# Recognition of a DUF3168 protein by a nanobody

The target was a DUF3168 domain-containing protein from Actinomycetes.

Target sequence: MNTAREPFAHDAVLVLDPDGDENAPGGAITVALCGSWTHEPPCPLAPHHTRVHRHGSEVVLRLLFAADPADEPRVRRLVDDVLARGWGDTPEGSRTTWQLIESGPSPVDFAEQDHAQRLTRS

Starting nanobody, numbered sequentially along the chain: DVQLVESGGGLVQAGGSLGLSCAASGTIIDGKIMGWYRQAPGKQREMVATSLFIGRTLYADSAKGRFTISRDNAKNTVYLQMNSLKPEDTAVYYCNYYSNTVVGPGKDYWGQGTQVTVSS

All structures and binding outcomes here were predicted by computation, and none was measured.

## 1. P105I

P105I, in CDR3, was expected to hurt binding severely, and the starting design remained the parent. The proline had only grazed target R51, yet with isoleucine the model could not place the nanobody reliably. So slight a contact does not explain the loss. Proline restricts the backbone and may have held the loop in shape.

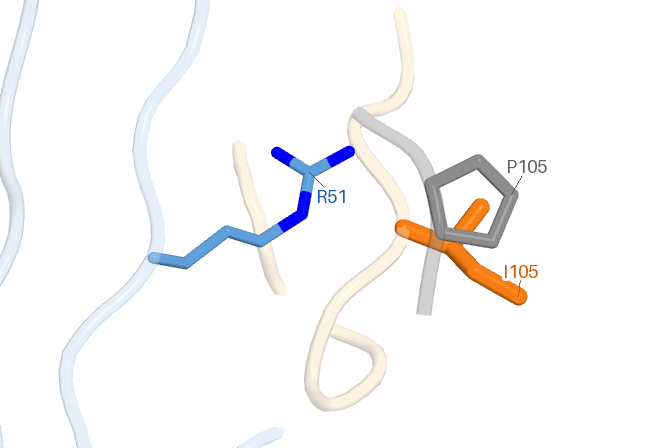
P105I near target R51, with the variant laid onto the parent's pose, the old side chain gray, the new one orange and the target blue. Here and below, any dashes link polar atoms that lie close in one sampled model; some don't hold up in repeat predictions, and the text doesn't count them.

## 2. I54L + Y97W

With I54L in CDR2 and Y97W in CDR3, the nanobody was more likely to bind, by the model, and both replacements were carried forward. L54, like isoleucine, lay against target E102 and made a backbone hydrogen bond to it. Neither residue at binder position 97 touched the target consistently. Binder F53 gained contact with target G104, but the contacts did not show which replacement mattered.

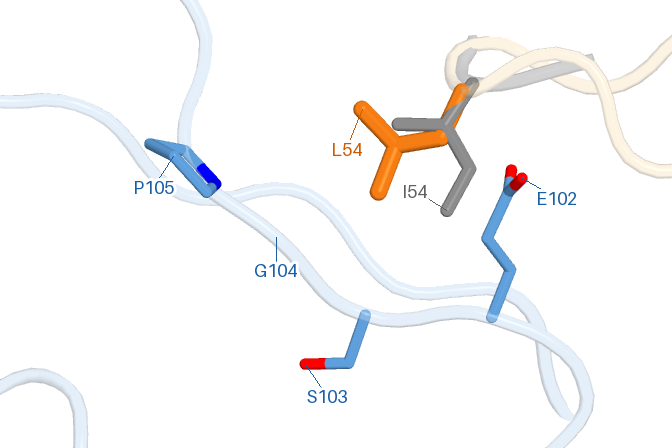
I54L beside target E102, S103, G104 and P105.

## 3. I29Y + D30S + W97Y + N100L

The combination I29Y + D30S + W97Y + N100L was expected to help and became the parent. In CDR1, Y29 kept isoleucine's contact with target D109 and also reached F110. Where aspartate had made no lasting contact, S30 hydrogen-bonded to the backbone of target P107 and, through its own backbone, to D109. Removing a negative charge near D109 plausibly eased this approach.

In CDR3, L100 gave up asparagine's hydrogen bond to target H53 but spread across R51, V52, H53, V60, L61 and R62. The restored Y97 stayed clear of the target. No single replacement could be credited.

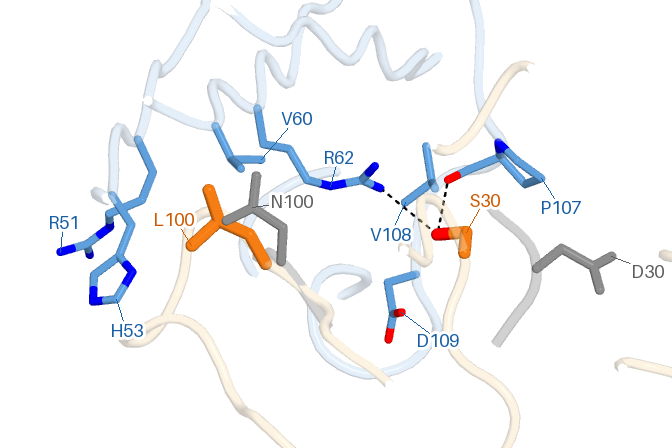
N100L and D30S with target R51, H53, V60, R62 and P107 to D109.

## 4. F53S + R56N + Y98W + L100A

F53S + R56N + Y98W + L100A left predicted binding about the same, and the parent was retained. In CDR2, S53 lost phenylalanine's broad contact with target D11 to V13 and E102 to G104 but added a hydrogen bond to E102. N56 also bonded to E102, while losing arginine's hold on target I101.

In CDR3, A100 reached only target H53, and W98 lay against H53, H55 and V60 without tyrosine's hydrogen bond. The new polar bonds and larger ring may have offset the lost surface.

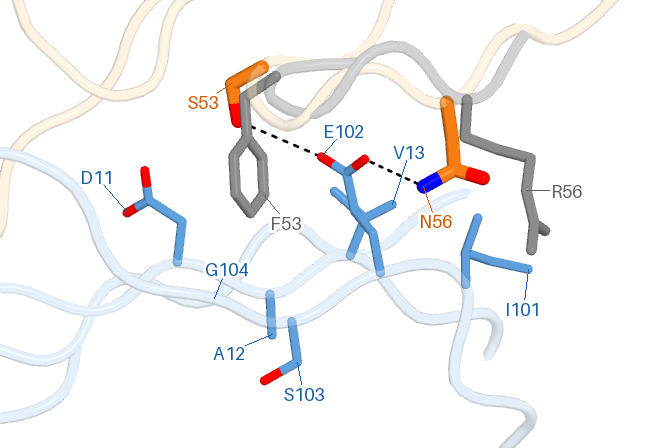
F53S and R56N with target D11 to V13 and I101 to G104.

## 5. G106A

By the model, G106A made binding more likely, and it was carried forward. The CDR3 glycine had scarcely reached target H53, whereas alanine rested against it. Hydrogen bonds also shifted: binder S30, N96 and T101 gained bonds to target D109, H55 and R51, respectively, while binder D108 lost its bond to H55. The methyl group probably filled a small gap and may have steadied the loop.

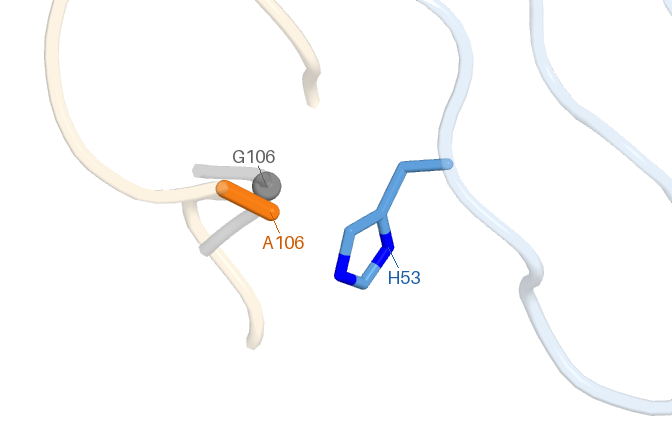
G106A beside target H53.

## 6. T101S + A106G

Making T101S + A106G in CDR3 was expected to hurt greatly, so neither was kept. T101 had lain against target D109 and E112, with a backbone hydrogen bond to R51, but serine only brushed R51, R62 and E112. G106 lost the contact with target H53. Each replacement removed a methyl group. Since the drop exceeded the earlier gain from alanine, the serine probably contributed too.

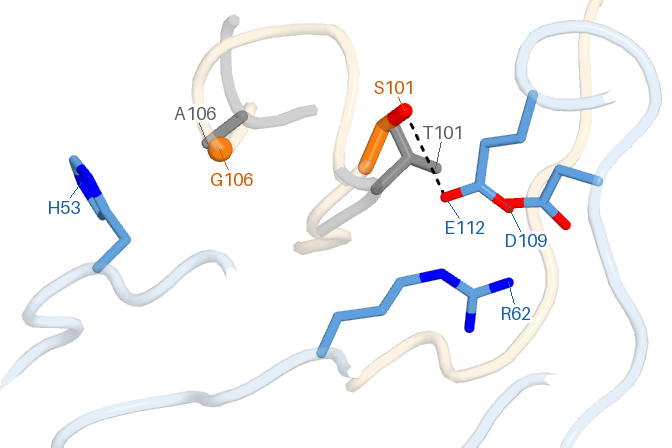
T101S and A106G with target H53, R62, D109 and E112.

## 7. L58K

The L58K candidate was less likely to bind, by the model, and was set aside. This CDR2 leucine had rested against target E58, and lysine kept that contact while adding a salt bridge. However, binder L52 lost touch with target E102, and binder T27 and Y29 with F110. An exposed salt bridge often gains little over hydration, and this one apparently did not repay the losses elsewhere.

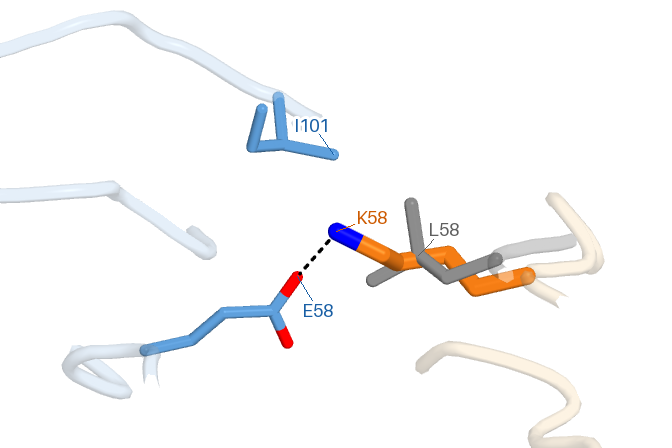
L58K with target E58 and I101.

## 8. Y29R + S30K + F53Q + Y98H

Together, Y29R + S30K + F53Q + Y98H were expected to hurt, and the parent stood. R29 lost target F110 and only skimmed D109, while K30 lost serine's hydrogen bonds to P107 and D109. Q53 exchanged phenylalanine's broad footprint for contact and a hydrogen bond with target D11 alone. H98 touched target H53 and H55 but lacked tyrosine's bond to H53 and contact with V60. Any of these losses could have mattered, and neither new positive charge paired with D109.

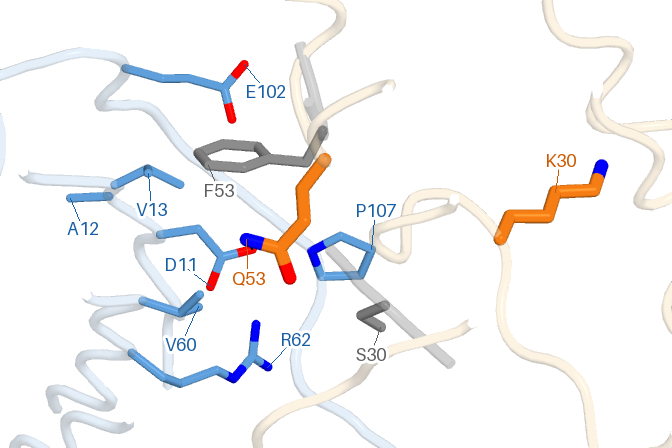
F53Q and S30K with target D11 to V13, V60, R62, E102 and P107.

## 9. L100N

Reverting L100N alone made the nanobody far less likely to bind, by the model, so leucine stayed. It had covered target R51, V52, H53, V60 and R62, whereas asparagine touched only V60 and hydrogen-bonded to its backbone. This strand surface seems to prefer a nonpolar partner, since even arginine and histidine offer faces for hydrocarbon contact. Alanine's tolerance in candidate 4 suggested that polarity mattered as well as coverage, although other replacements had accompanied it.

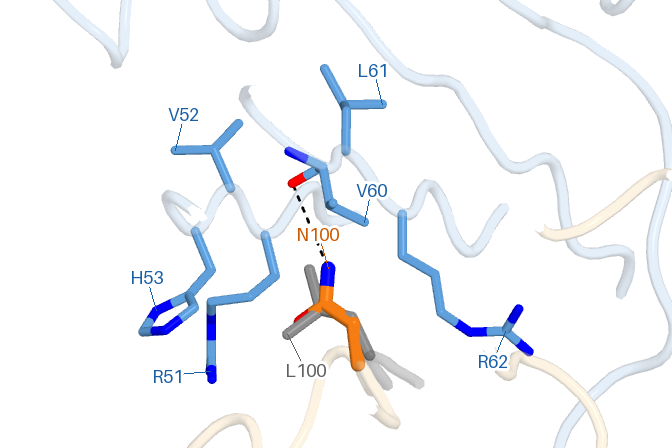
L100N with target R51 to H53 and V60 to R62.

## 10. T101Q

T101Q was expected neither to help nor to hurt, and was not adopted. Glutamine preserved threonine's backbone bond to target R51 and its contacts with D109 and E112, and added a hydrogen bond to D109. Binder V102 and V103, however, lost contact with target H49 and A111, respectively, perhaps cancelling that gain. Unlike serine, glutamine appeared large enough to maintain this position's contacts.

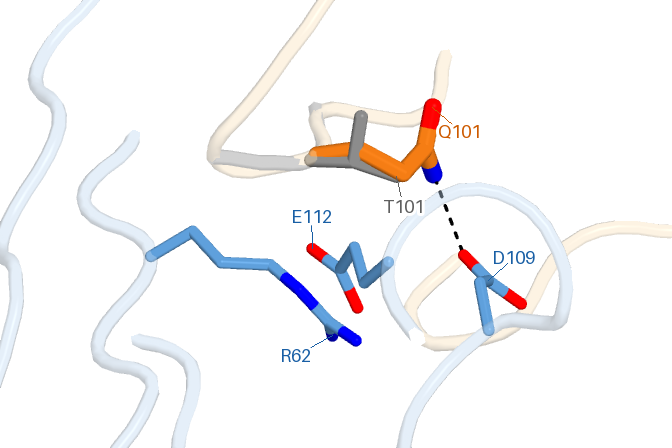
T101Q with target R62, D109 and E112.

## 11. L54Q

The model saw essentially no change in binding with L54Q, and the parent kept its leucine. Glutamine retained the backbone bond to target E102 and the contacts with E102 and G104, adding a hydrogen bond to the backbone of target P105. Isoleucine, leucine and glutamine all made the E102 bond, suggesting that this CDR2 position worked largely through its main chain.

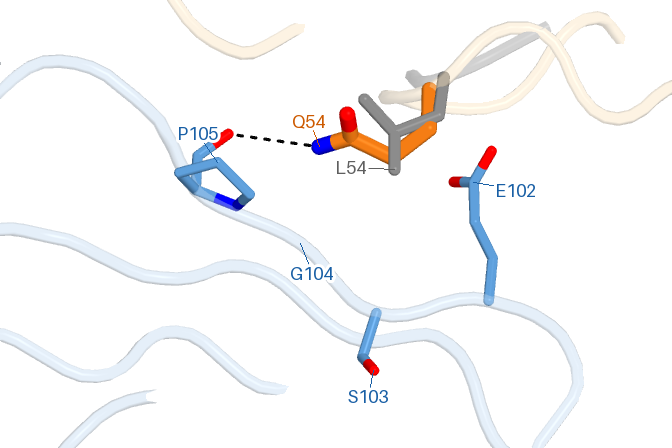
L54Q beside target E102 to P105.

## 12. L52R + P105G

L52R in CDR2 and P105G in CDR3 were jointly expected to hurt and were discarded. R52 kept leucine's contacts with target V13 and E102 and formed a salt bridge with E58. Binder G105, like proline, hardly met target R51. Binder K32 gained a salt bridge to target D11, but CDR1 lost contacts with P107 and F110. A looser CDR3 or a charge beside target V13 could have been responsible.

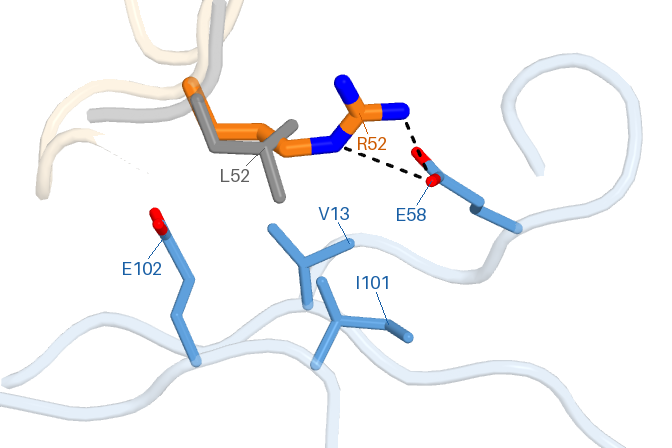
L52R with target V13, E58, I101 and E102.

## 13. Y29I + G31Y + L100N + V102I

Binding became less likely, by the model, with Y29I + G31Y + L100N + V102I, and none was retained. I29 lost target F110. Y31 lay against target S106 and P107, where glycine had made little contact, while binder S30 lost contact with P107 and its backbone bond to D109.

I102 preserved valine's contacts and added target R51, but N100 again touched only V60. The penalty was smaller than for L100N alone, so the other replacements may have partly compensated.

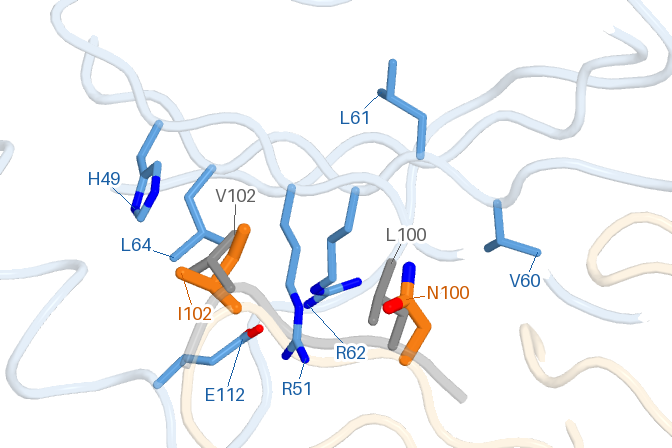
V102I and L100N with target H49, R51, V60 to R62, L64 and E112.

## 14. L100T + D108L

The CDR3 pair L100T + D108L was expected to hurt, leaving the parent in place. T100 touched target H53 and V60 and made a backbone bond to R62, but no longer covered R51 and V52. Binder D108 had been marginally in contact with target H55, and leucine found no stable partner. The result fitted a nonpolar preference at position 100, although D108L could have shared the blame.

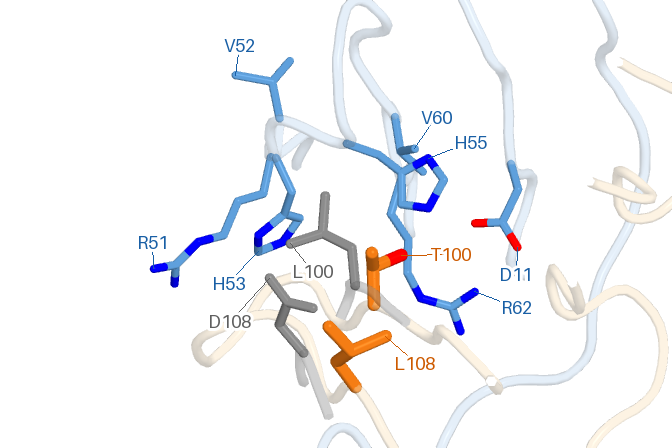
L100T and D108L with target D11, R51 to H53, H55, V60 and R62.

## 15. G31R + V102L + G104D + P105E

A candidate carrying G31R + V102L + G104D + P105E was less likely to bind, by the model, and was not pursued. R31 reached further than glycine, forming salt bridges with target D11 and D109, but it also approached the like-charged R62. L102 gained target R51 and lost H115.

Binder D104 kept glycine's backbone bond to target R51, and E105 remained as peripheral as proline, so neither acid formed a salt bridge. Repulsion, altered CDR3 geometry and lost CDR1 contacts with target P107 and F110 were all possible causes.

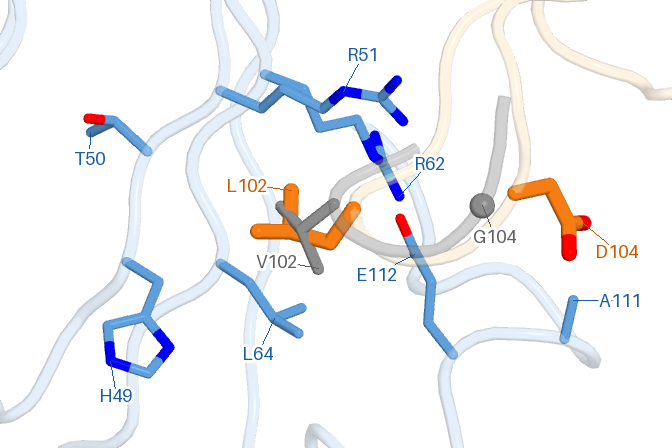
V102L and G104D with target H49 to R51, R62, L64, A111 and E112.

## 16. Y98R + L100F + T101Y + G104Y

Y98R + L100F + T101Y + G104Y, all in CDR3, were expected to hurt badly and were dropped. R98 hydrogen-bonded to target H55 and the R54 backbone but lost tyrosine's hold on H53 and V60. Despite its size, F100 touched only target H53 and V60.

Y101 still met target D109 and E112, but its backbone bond moved from R51 to H53. Binder Y104 kept its R51 bond and reached target A111, while binder V102 lost its close fit against E112. The added rings may have crowded the loop out of its seat.

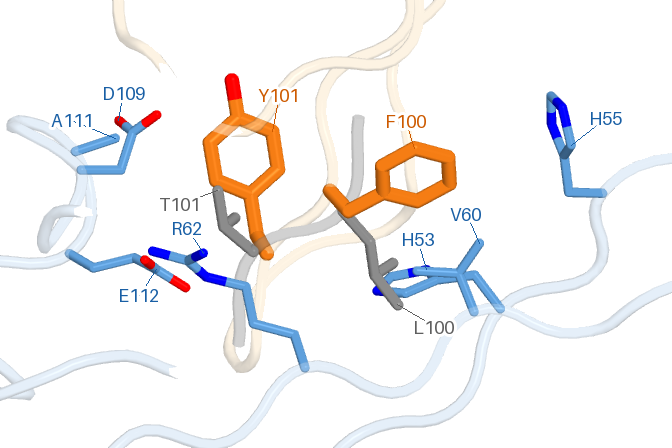
L100F and T101Y with target H53, H55, V60, R62, D109, A111 and E112.

## What the target wants from a binder

Candidate 5 was the best overall. It differed from the start by I29Y + D30S + I54L + N100L + G106A, had a confidently modelled interface and was predicted to be far more likely to bind.

Final nanobody: DVQLVESGGGLVQAGGSLGLSCAASGTIYSGKIMGWYRQAPGKQREMVATSLFLGRTLYADSAKGRFTISRDNAKNTVYLQMNSLKPEDTAVYYCNYYSLTVVGPAKDYWGQGTQVTVSS

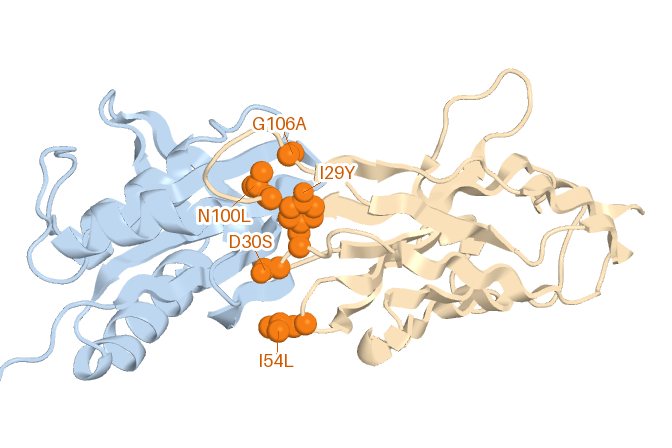
The final complex, with the target pale blue, the binder pale orange and side chains that differ from the start as orange spheres.

In CDR3, the predictions favored leucine at 100 across the target strands bearing H53 and V60, and alanine at 106 against target H53. These had the clearest support from single replacements, along with proline at 105, which probably shaped the loop. Threonine or glutamine served at 101. Binder Y98 bonded to target H53 and G104 to R51, while V102 and V103 met the target helix at E112 and H115.

In CDR1, the predictions favored an aromatic residue at 29 against target F110 and a small hydrogen-bonding residue at 30 beside P107 and D109, although neither was tested alone. CDR2 held target E102 through backbone bonds from positions 53 to 56, with L52 and F53 covering target V13. Position 54 accepted leucine or glutamine, and 58 preferred leucine to lysine.

The predictions argued against asparagine at 100, loss of P105, trimming both 101 and 106, and loading CDR3 with several bulky residues. Every candidate that introduced a salt bridge fared worse, so close fit by uncharged side chains was the better guide.